# Varying a helical minibinder against a mobilization protein

The target was a mobilization protein, or possibly one domain of it: MARKSIEQRLAELEAQRSALKARLSKQDRTNDTRRKVLLGALVLHRLENANDPEFTKRLGDWLRRELPGFLTRENDKALFADLLGSQPANAPENSNGTEASS

The starting design was a 77-residue minibinder: SAASLENLSPEEKRELKAYDERQLREMAKSKEEAKRKRAAAPDDEEANEGNTLKIVLYSILIDGYAEMIEELEEMLQ

Co-folded model of the target and the binder:
Amino acid sequence: MARKSIEQRLAELEAQRSALKARLSKQDRTNDTRRKVLLGALVLHRLENANDPEFTKRLGDWLRRELPGFLTRENDKALFADLLGSQPANAPENSNGTEASS
Amino acid sequence: SAASLENLSPEEKRELKAYDERQLREMAKSKEEAKRKRAAAPDDEEANEGNTLKIVLYSILIDGYAEMIEELEEMLQ
């Protein structure tokens, strides 16, 4: 049976501790993102599979009511512009003044 | 938290690596599926709250999967 020196065992324990700390820190960030993704996937599953237009309307209404006060940064508000502004499908009254489409 | 890789048996090391690689493949599949579903969402010509919600939610999922893929790839190096 091979016997390791006390110094070899101590070095292995120190490396193990450092590796576990690094992995735990990354795992915590990954788990937080995973929770957010899973909640989003749950909502998508209901929107796609339950054929529940009342749920869809209630969720949209709630988000449009709550997000403007919740989002403080303009960059964050811009991420939700399509939802919050309910962009009409190129309404004709202003189509000539729009530079964004070709 | 994860156990130290250096104290695992060779079989346990293979199982952990196989698990991480499987997670990476599943996240990549889920990201690509979310991209396809987001691209397919505008099948209504008028603004549709359901489509708008789906586009927003798929964008969140795509970004979340991308972040998790990056973290897992770093762990596998």

## The site

The binder lay across a helical surface of the target. The middle of the site was largely nonpolar, formed by the target's Val37, Gly40, Ala41, Val43, Leu44 and Leu47, and it continued into a patch around Leu59, Gly60, Phe80 and Leu83. Charged target residues bordered it, among them Arg23, Lys26, Arg34, Glu48, Asp61 and Arg64.

In the starting design, most contacts came from the binder's second helix. Each later design added one mutation to the current lead, meaning the best design up to that point. All the structures and changes in binding described here were predicted by computation, not measured.

## Met27→Tyr

With Met27→Tyr, in the binder's first helix, the design was predicted to bind more tightly than the start. The methionine had only grazed the target's Arg34, whereas the tyrosine rested against the target's Leu44. The binder's Leu53 also gained contact with the target's Leu47.

An aromatic ring is a reasonable partner for a leucine, but the benefit may have come from how the binder settled as a whole. This design became the current lead.

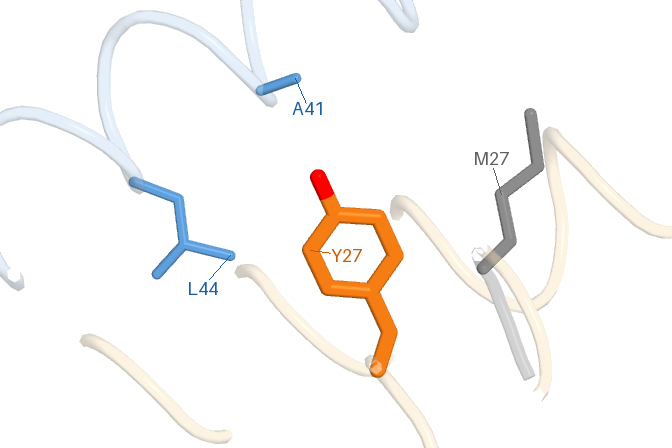
Met27→Tyr near the target's Ala41 and Leu44, with the old binder laid onto the new pose, the old side chain in gray, the new one in orange and target residues in blue. These views use one predicted model apiece and draw its polar contacts as dashes; only those that persist from model to model count as bonds in the text.

## Glu67→Gln

Glu67→Gln, in the second helix, gave a poorer predicted binder than the current lead and was dropped. Both side chains merely brushed the target's Thr33, while elsewhere the binder's Glu6 lost a hydrogen bond to the target's Gln27.

Glutamine keeps roughly the shape of glutamate without its charge. That charge may have suited a stretch of target rich in arginine and lysine, though the local contacts offered no explanation.

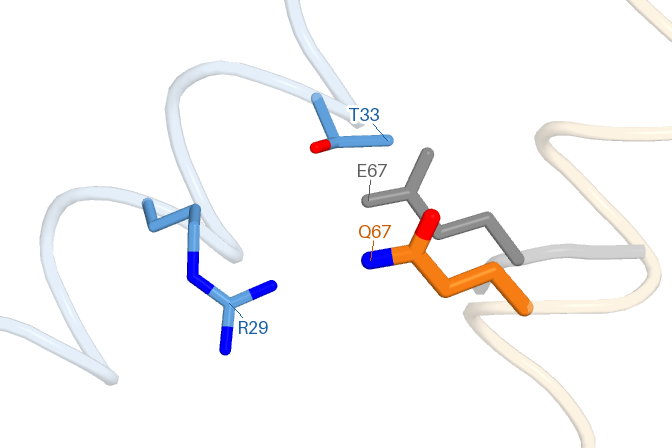
Glu67→Gln beside the target's Arg29 and Thr33.

## Leu57→Ile

Leu57→Ile, midway along the second helix, was expected to hurt binding. The leucine had sat against the target's Leu44, and the isoleucine reached Gly40 and Val43 as well. The pose shifted, however: the binder's Leu16 moved from the target's Arg34 to Arg23, and the binder's Glu6 left the target's Gln27.

Isoleucine branches closer to the backbone, which may have forced the helix to sit differently. Touching more of the target did not amount to a better fit, and Leu57 stayed.

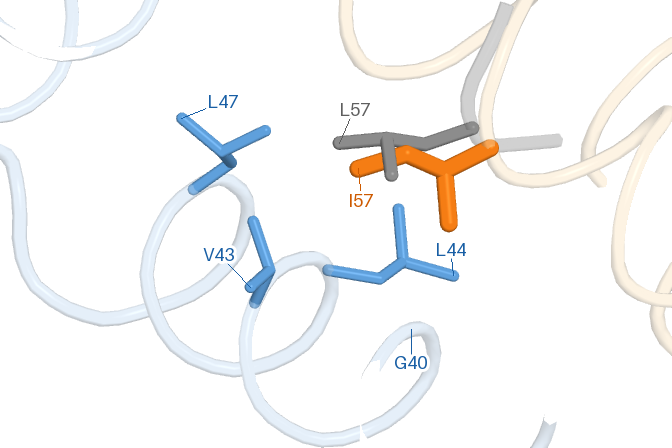
Leu57→Ile among the target's Gly40, Val43, Leu44 and Leu47.

## Gly64→Ala

Gly64→Ala, also in the second helix, came out far behind in the prediction. The glycine had been in faint contact with the target's Thr33 and Val37, and the alanine skimmed only Val37. Farther off, the binder's Leu53 traded the target's Leu47 and Leu59 for Thr56 and Gly60.

Alanine usually stabilizes a helix better than glycine, but where helices pass closely, even a methyl group can disturb their fit. That may have happened here, and the glycine was retained.

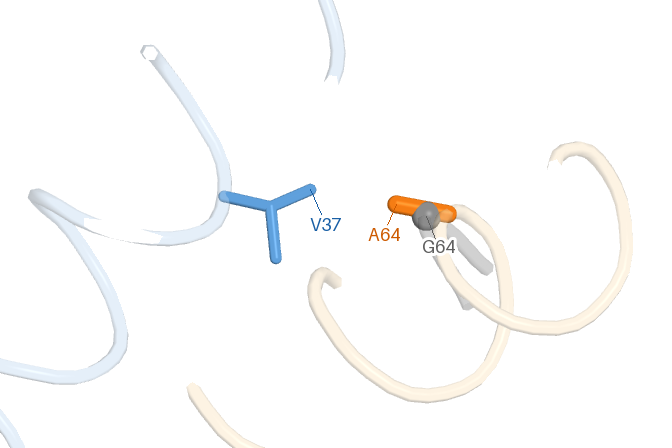
Gly64→Ala next to the target's Val37.

## Tyr27→Ile

Back in the first helix, Tyr27→Ile left predicted binding about the same. The isoleucine gave up the tyrosine's contact with the target's Leu44 and only lightly met Arg34. The binder's Glu6 also parted from the target's Gln27.

Reaching Leu44 from this position was apparently dispensable, and the contacts did not explain why isoleucine served where methionine had done less well. The current lead kept Tyr27.

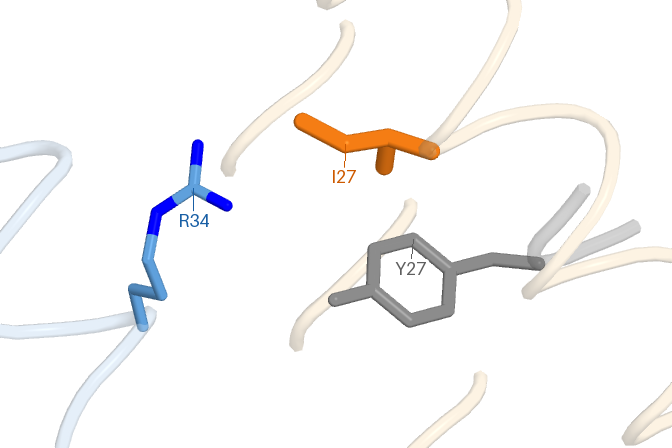
Tyr27→Ile near the target's Arg34, with the old binder laid onto the new pose.

## Tyr27→Lys

At the same position, the Tyr27→Lys design was predicted to bind far more weakly. The tyrosine had leaned on the target's Leu44, but the lysine variant could not be placed reliably, so it had no contacts to interpret.

A positive charge would plausibly be unwelcome near either the nonpolar Leu44 or the positive Arg34 of the target. The mutation was discarded.

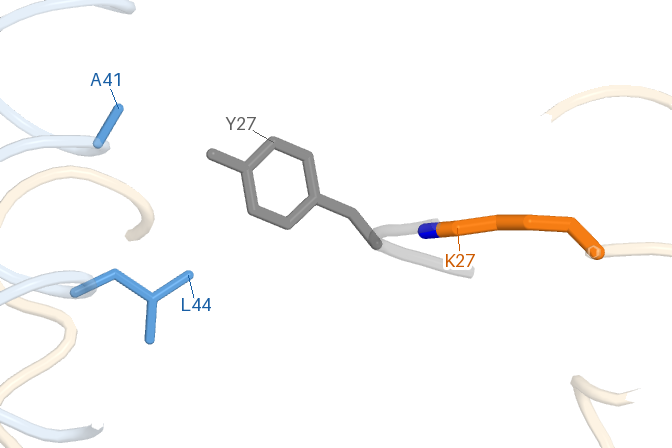
Tyr27→Lys laid onto the earlier design's pose, near the target's Ala41 and Leu44.

## Met68→Arg

Met68→Arg, in the second helix, was predicted to be very harmful. The methionine had nestled against the target's Arg34 and Val37, and with arginine no dependable pose emerged.

Methionine can lie comfortably along a valine and the hydrocarbon stem of an arginine. The replacement probably spoiled that packing and brought like charges together. Met68 remained.

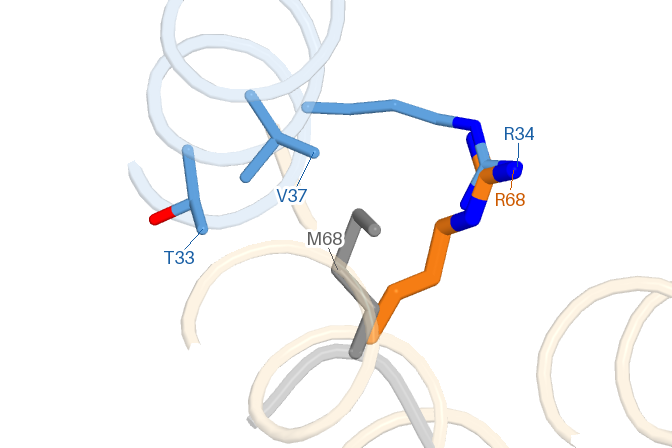
Met68→Arg laid onto the earlier design's pose, with the target's Thr33, Arg34 and Val37.

## Asp20→Tyr

Asp20→Tyr, in the first helix, came out ahead in the prediction. In the current lead, the aspartate had formed a salt bridge with the target's Arg34, which the tyrosine hardly touched. Other binder residues took over: Ala3 made a backbone hydrogen bond to Arg34, and Leu5 replaced Leu16 against it. The binder's Met68 also reached the target's Thr33.

The gain was probably indirect. Exposed salt bridges are often worth little, and losing this one may have freed the arginine to engage the binder's N-terminal loop. The design, now carrying Tyr20 and Tyr27, became the current lead.

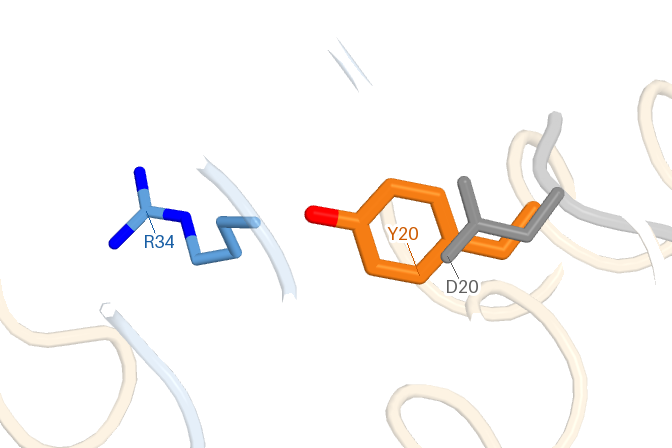
Asp20→Tyr beside the target's Arg34.

## Glu71→Asp

Glu71→Asp, late in the second helix, was predicted to be harmless. The glutamate had lain against the target's Lys26 and Thr30. The shorter aspartate let go of Lys26 but stayed on Thr30 and formed a hydrogen bond with it.

With the charge preserved, the loss and the gain may have cancelled. The current lead kept Glu71.

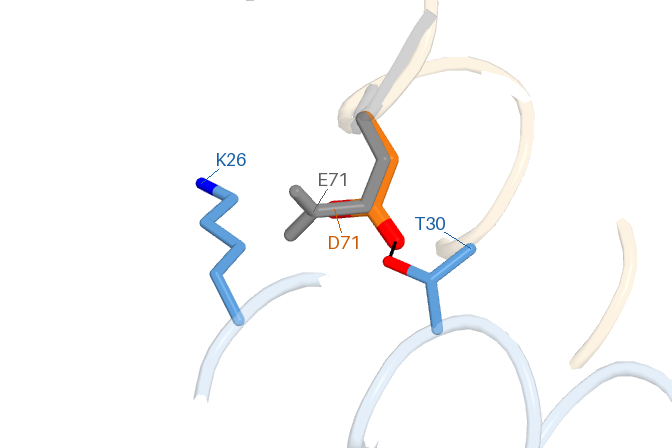
Glu71→Asp with the target's Lys26 and Thr30.

## Glu49→Phe

Glu49→Phe, early in the second helix, made a poorer predicted binder. The glutamate had formed a salt bridge with the target's Arg64, despite lying near the like-charged Asp61. Phenylalanine instead pressed against the target's Gly60, Arg64 and Leu83.

Some contacts formed elsewhere, but the binder's Tyr27, Arg38 and Val56 lost their respective target partners, Leu44, Asp82 and Phe80. The new packing seemingly failed to repay the lost charge pairing and the wider rearrangement, so Glu49 stayed.

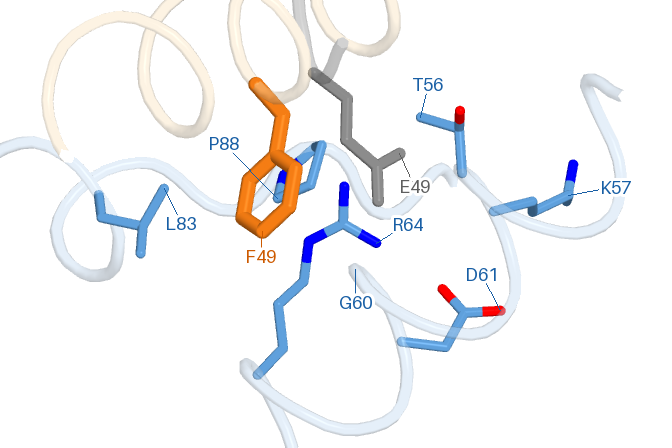
Glu49→Phe amid target residues including Gly60, Asp61, Arg64 and Leu83.

## Glu6→Tyr

In the binder's N-terminal loop, Glu6→Tyr came out about level in the prediction. The glutamate had made a salt bridge with the target's Arg23 and a hydrogen bond to Gln27. The tyrosine lay against both and hydrogen-bonded to Arg23.

These looked like comparable ways of holding the same polar patch. The mutation was not carried forward.

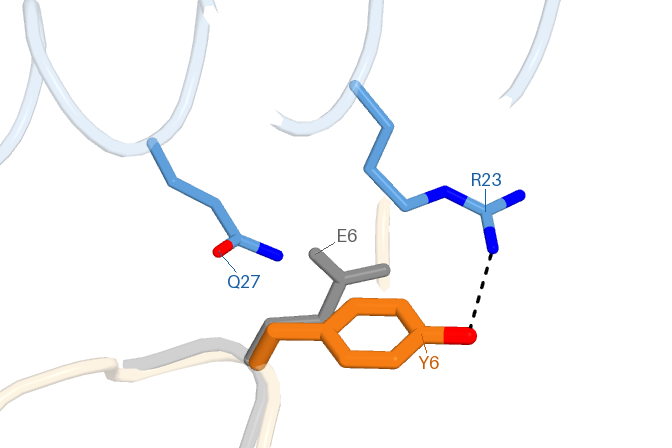
Glu6→Tyr near the target's Arg23 and Gln27.

## Gly64→Ala alongside Tyr20

Gly64→Ala came up again, now with Tyr20 present, and the design was predicted to bind more weakly than the current lead. Alanine, like glycine, only grazed the target's Thr33 and Val37. A helical turn away, though, the binder's Glu67 lost its hydrogen bond and packing with Thr33, and its Met68 came off Val37.

The penalty was smaller than before, but it again suggested that the added methyl group unsettled other parts of the helix. Gly64 was kept.

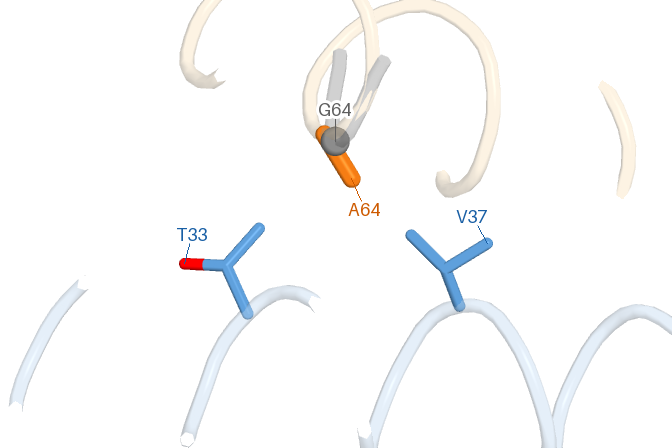
Gly64→Ala with the target's Thr33 and Val37.

## Tyr65→Gly

One residue along, Tyr65→Gly was expected to hurt binding severely. The tyrosine had covered the target's Val37, and without it the binder's placement became uncertain.

Removing the ring also left consecutive glycines in the second helix. Lost packing, a floppier helix or both could have been responsible, and the design was set aside.

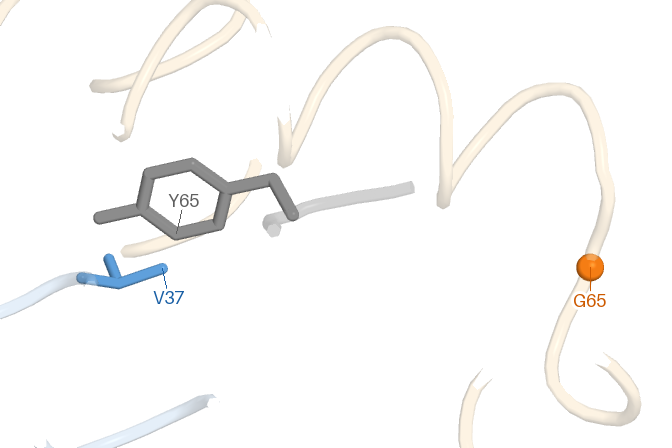
Tyr65→Gly laid onto the earlier design's pose, beside the target's Val37.

## Ser1→Leu

Ser1→Leu, at the binder's N-terminal tip, made little difference to predicted binding. The serine had scarcely reached the target's Gln27, and the leucine found no consistent partner. The binder's Glu71 slipped off the target's Thr30 at no evident cost.

Chain ends are often mobile, which may be why a larger nonpolar side chain added nothing. Ser1 remained.

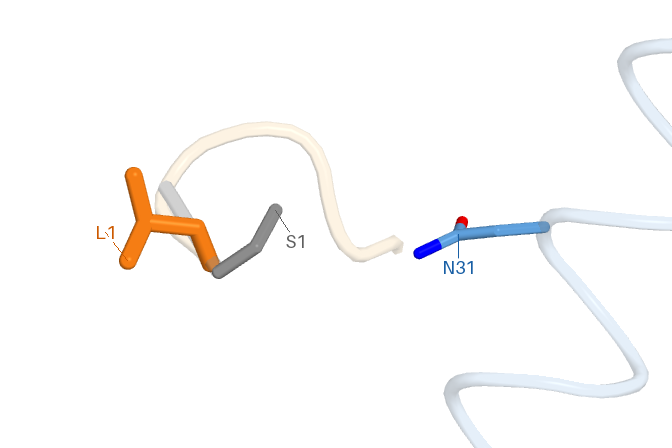
Ser1→Leu near the target's Asn31.

## Leu53→Thr

Leu53→Thr, in the second helix, came out behind in the prediction. The leucine had spanned the target's Thr56, Gly60 and Leu83, while the threonine met just Leu59. The binder's Lys54 also lost the target's Leu44, although the binder's Val56 and Leu61 gained some packing.

Smaller, more polar and less at home in a helix, threonine probably filled this mostly nonpolar patch less well. The current lead kept Leu53.

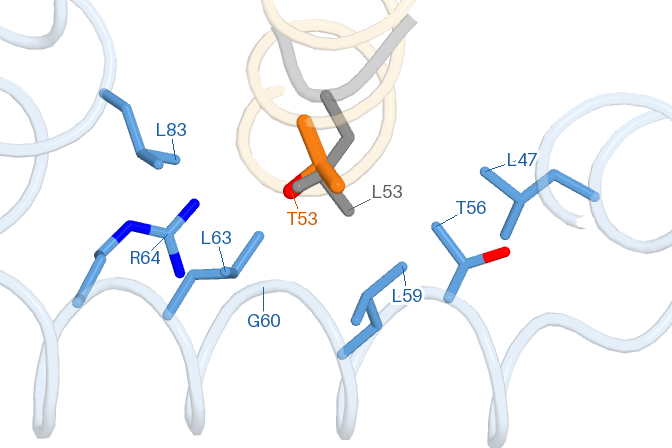
Leu53→Thr among target residues including Thr56, Leu59, Gly60 and Leu83.

## Tyr58→Lys

Tyr58→Lys, in the second helix, was predicted to be neutral. The tyrosine had rested on the target's Leu44 and hydrogen-bonded to Glu48. Lysine kept the Leu44 contact and formed a salt bridge with Glu48.

Both side chains have a nonpolar body and a polar tip, which apparently let them do the same job. Tyr58 stayed in place.

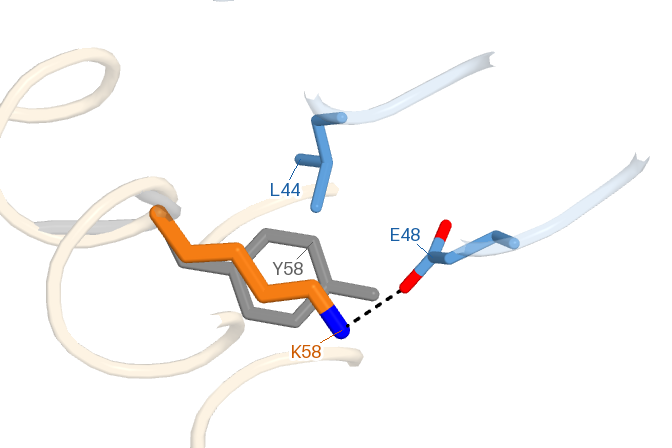
Tyr58→Lys with the target's Leu44 and Glu48.

## Gly50→Leu

Gly50→Leu, early in the second helix, gave a better predicted binder. The glycine had made only glancing contact with the target's Thr56, whereas the leucine settled against both Thr56 and Leu47. Meanwhile, the binder's Lys54 gave up Leu47, and its Met68 left the target's Thr33.

Leucine probably filled spare room beside a nonpolar surface, and it may also have steadied the helix. The mutation was kept.

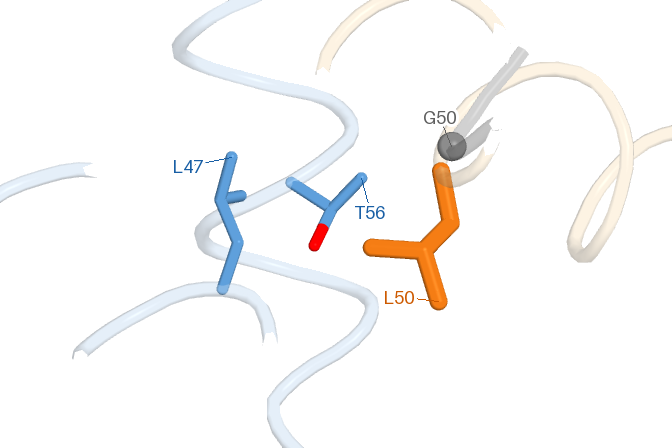
Gly50→Leu beside the target's Leu47 and Thr56.

## Asp20→Tyr, Met27→Tyr and Gly50→Leu together

The best design of the series carried these three mutations. It came out far ahead of the start in the prediction, with a confidently modelled interface.

Its sequence was: SAASLENLSPEEKRELKAYYERQLREYAKSKEEAKRKRAAAPDDEEANELNTLKIVLYSILIDGYAEMIEELEEMLQ

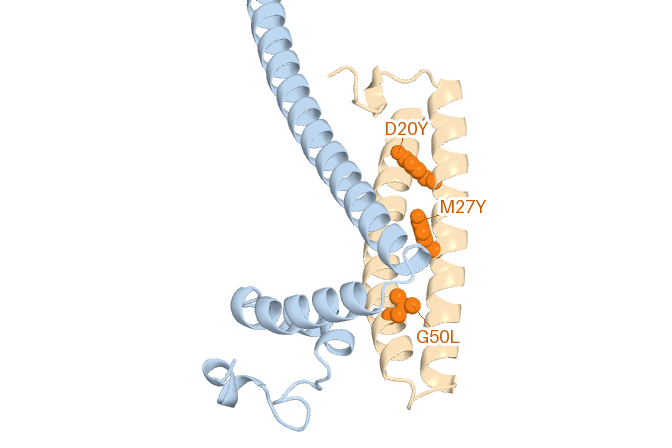
The whole final complex, with the target in pale blue, the binder in pale orange and side chains that differ from the start as orange spheres.

## What this target wants from a binder

The predictions favored a helix presenting nonpolar side chains to the target's surface from Val37 to Leu47, and onward to Phe80 and Leu83. On the binder, that meant leucines at 50, 53 and 57, tyrosine at 65 and methionine at 68, with glycine preferred over alanine at 64. The binder's Val56 and Leu61 shared this face but were never varied.

Around that core, the predictions favored the binder's Glu49 opposite the target's Arg64, and its Glu67 near the target's Thr33. In the first helix they favored tyrosine at 20, and tyrosine or isoleucine at 27. Binder positions 1, 6, 58 and 71 each tolerated the one alternative tried.

The largest predicted losses came from a positive charge at binder position 27 or 68, from removing the side chain at 65 and, in one background, from enlarging Gly64. The predictions also argued against Leu53→Thr, Leu57→Ile, Glu49→Phe and Glu67→Gln. Added bulk was expected to help where there seemed to be room for it, as at 50, and to hurt where it appeared to disturb the rest of the interface.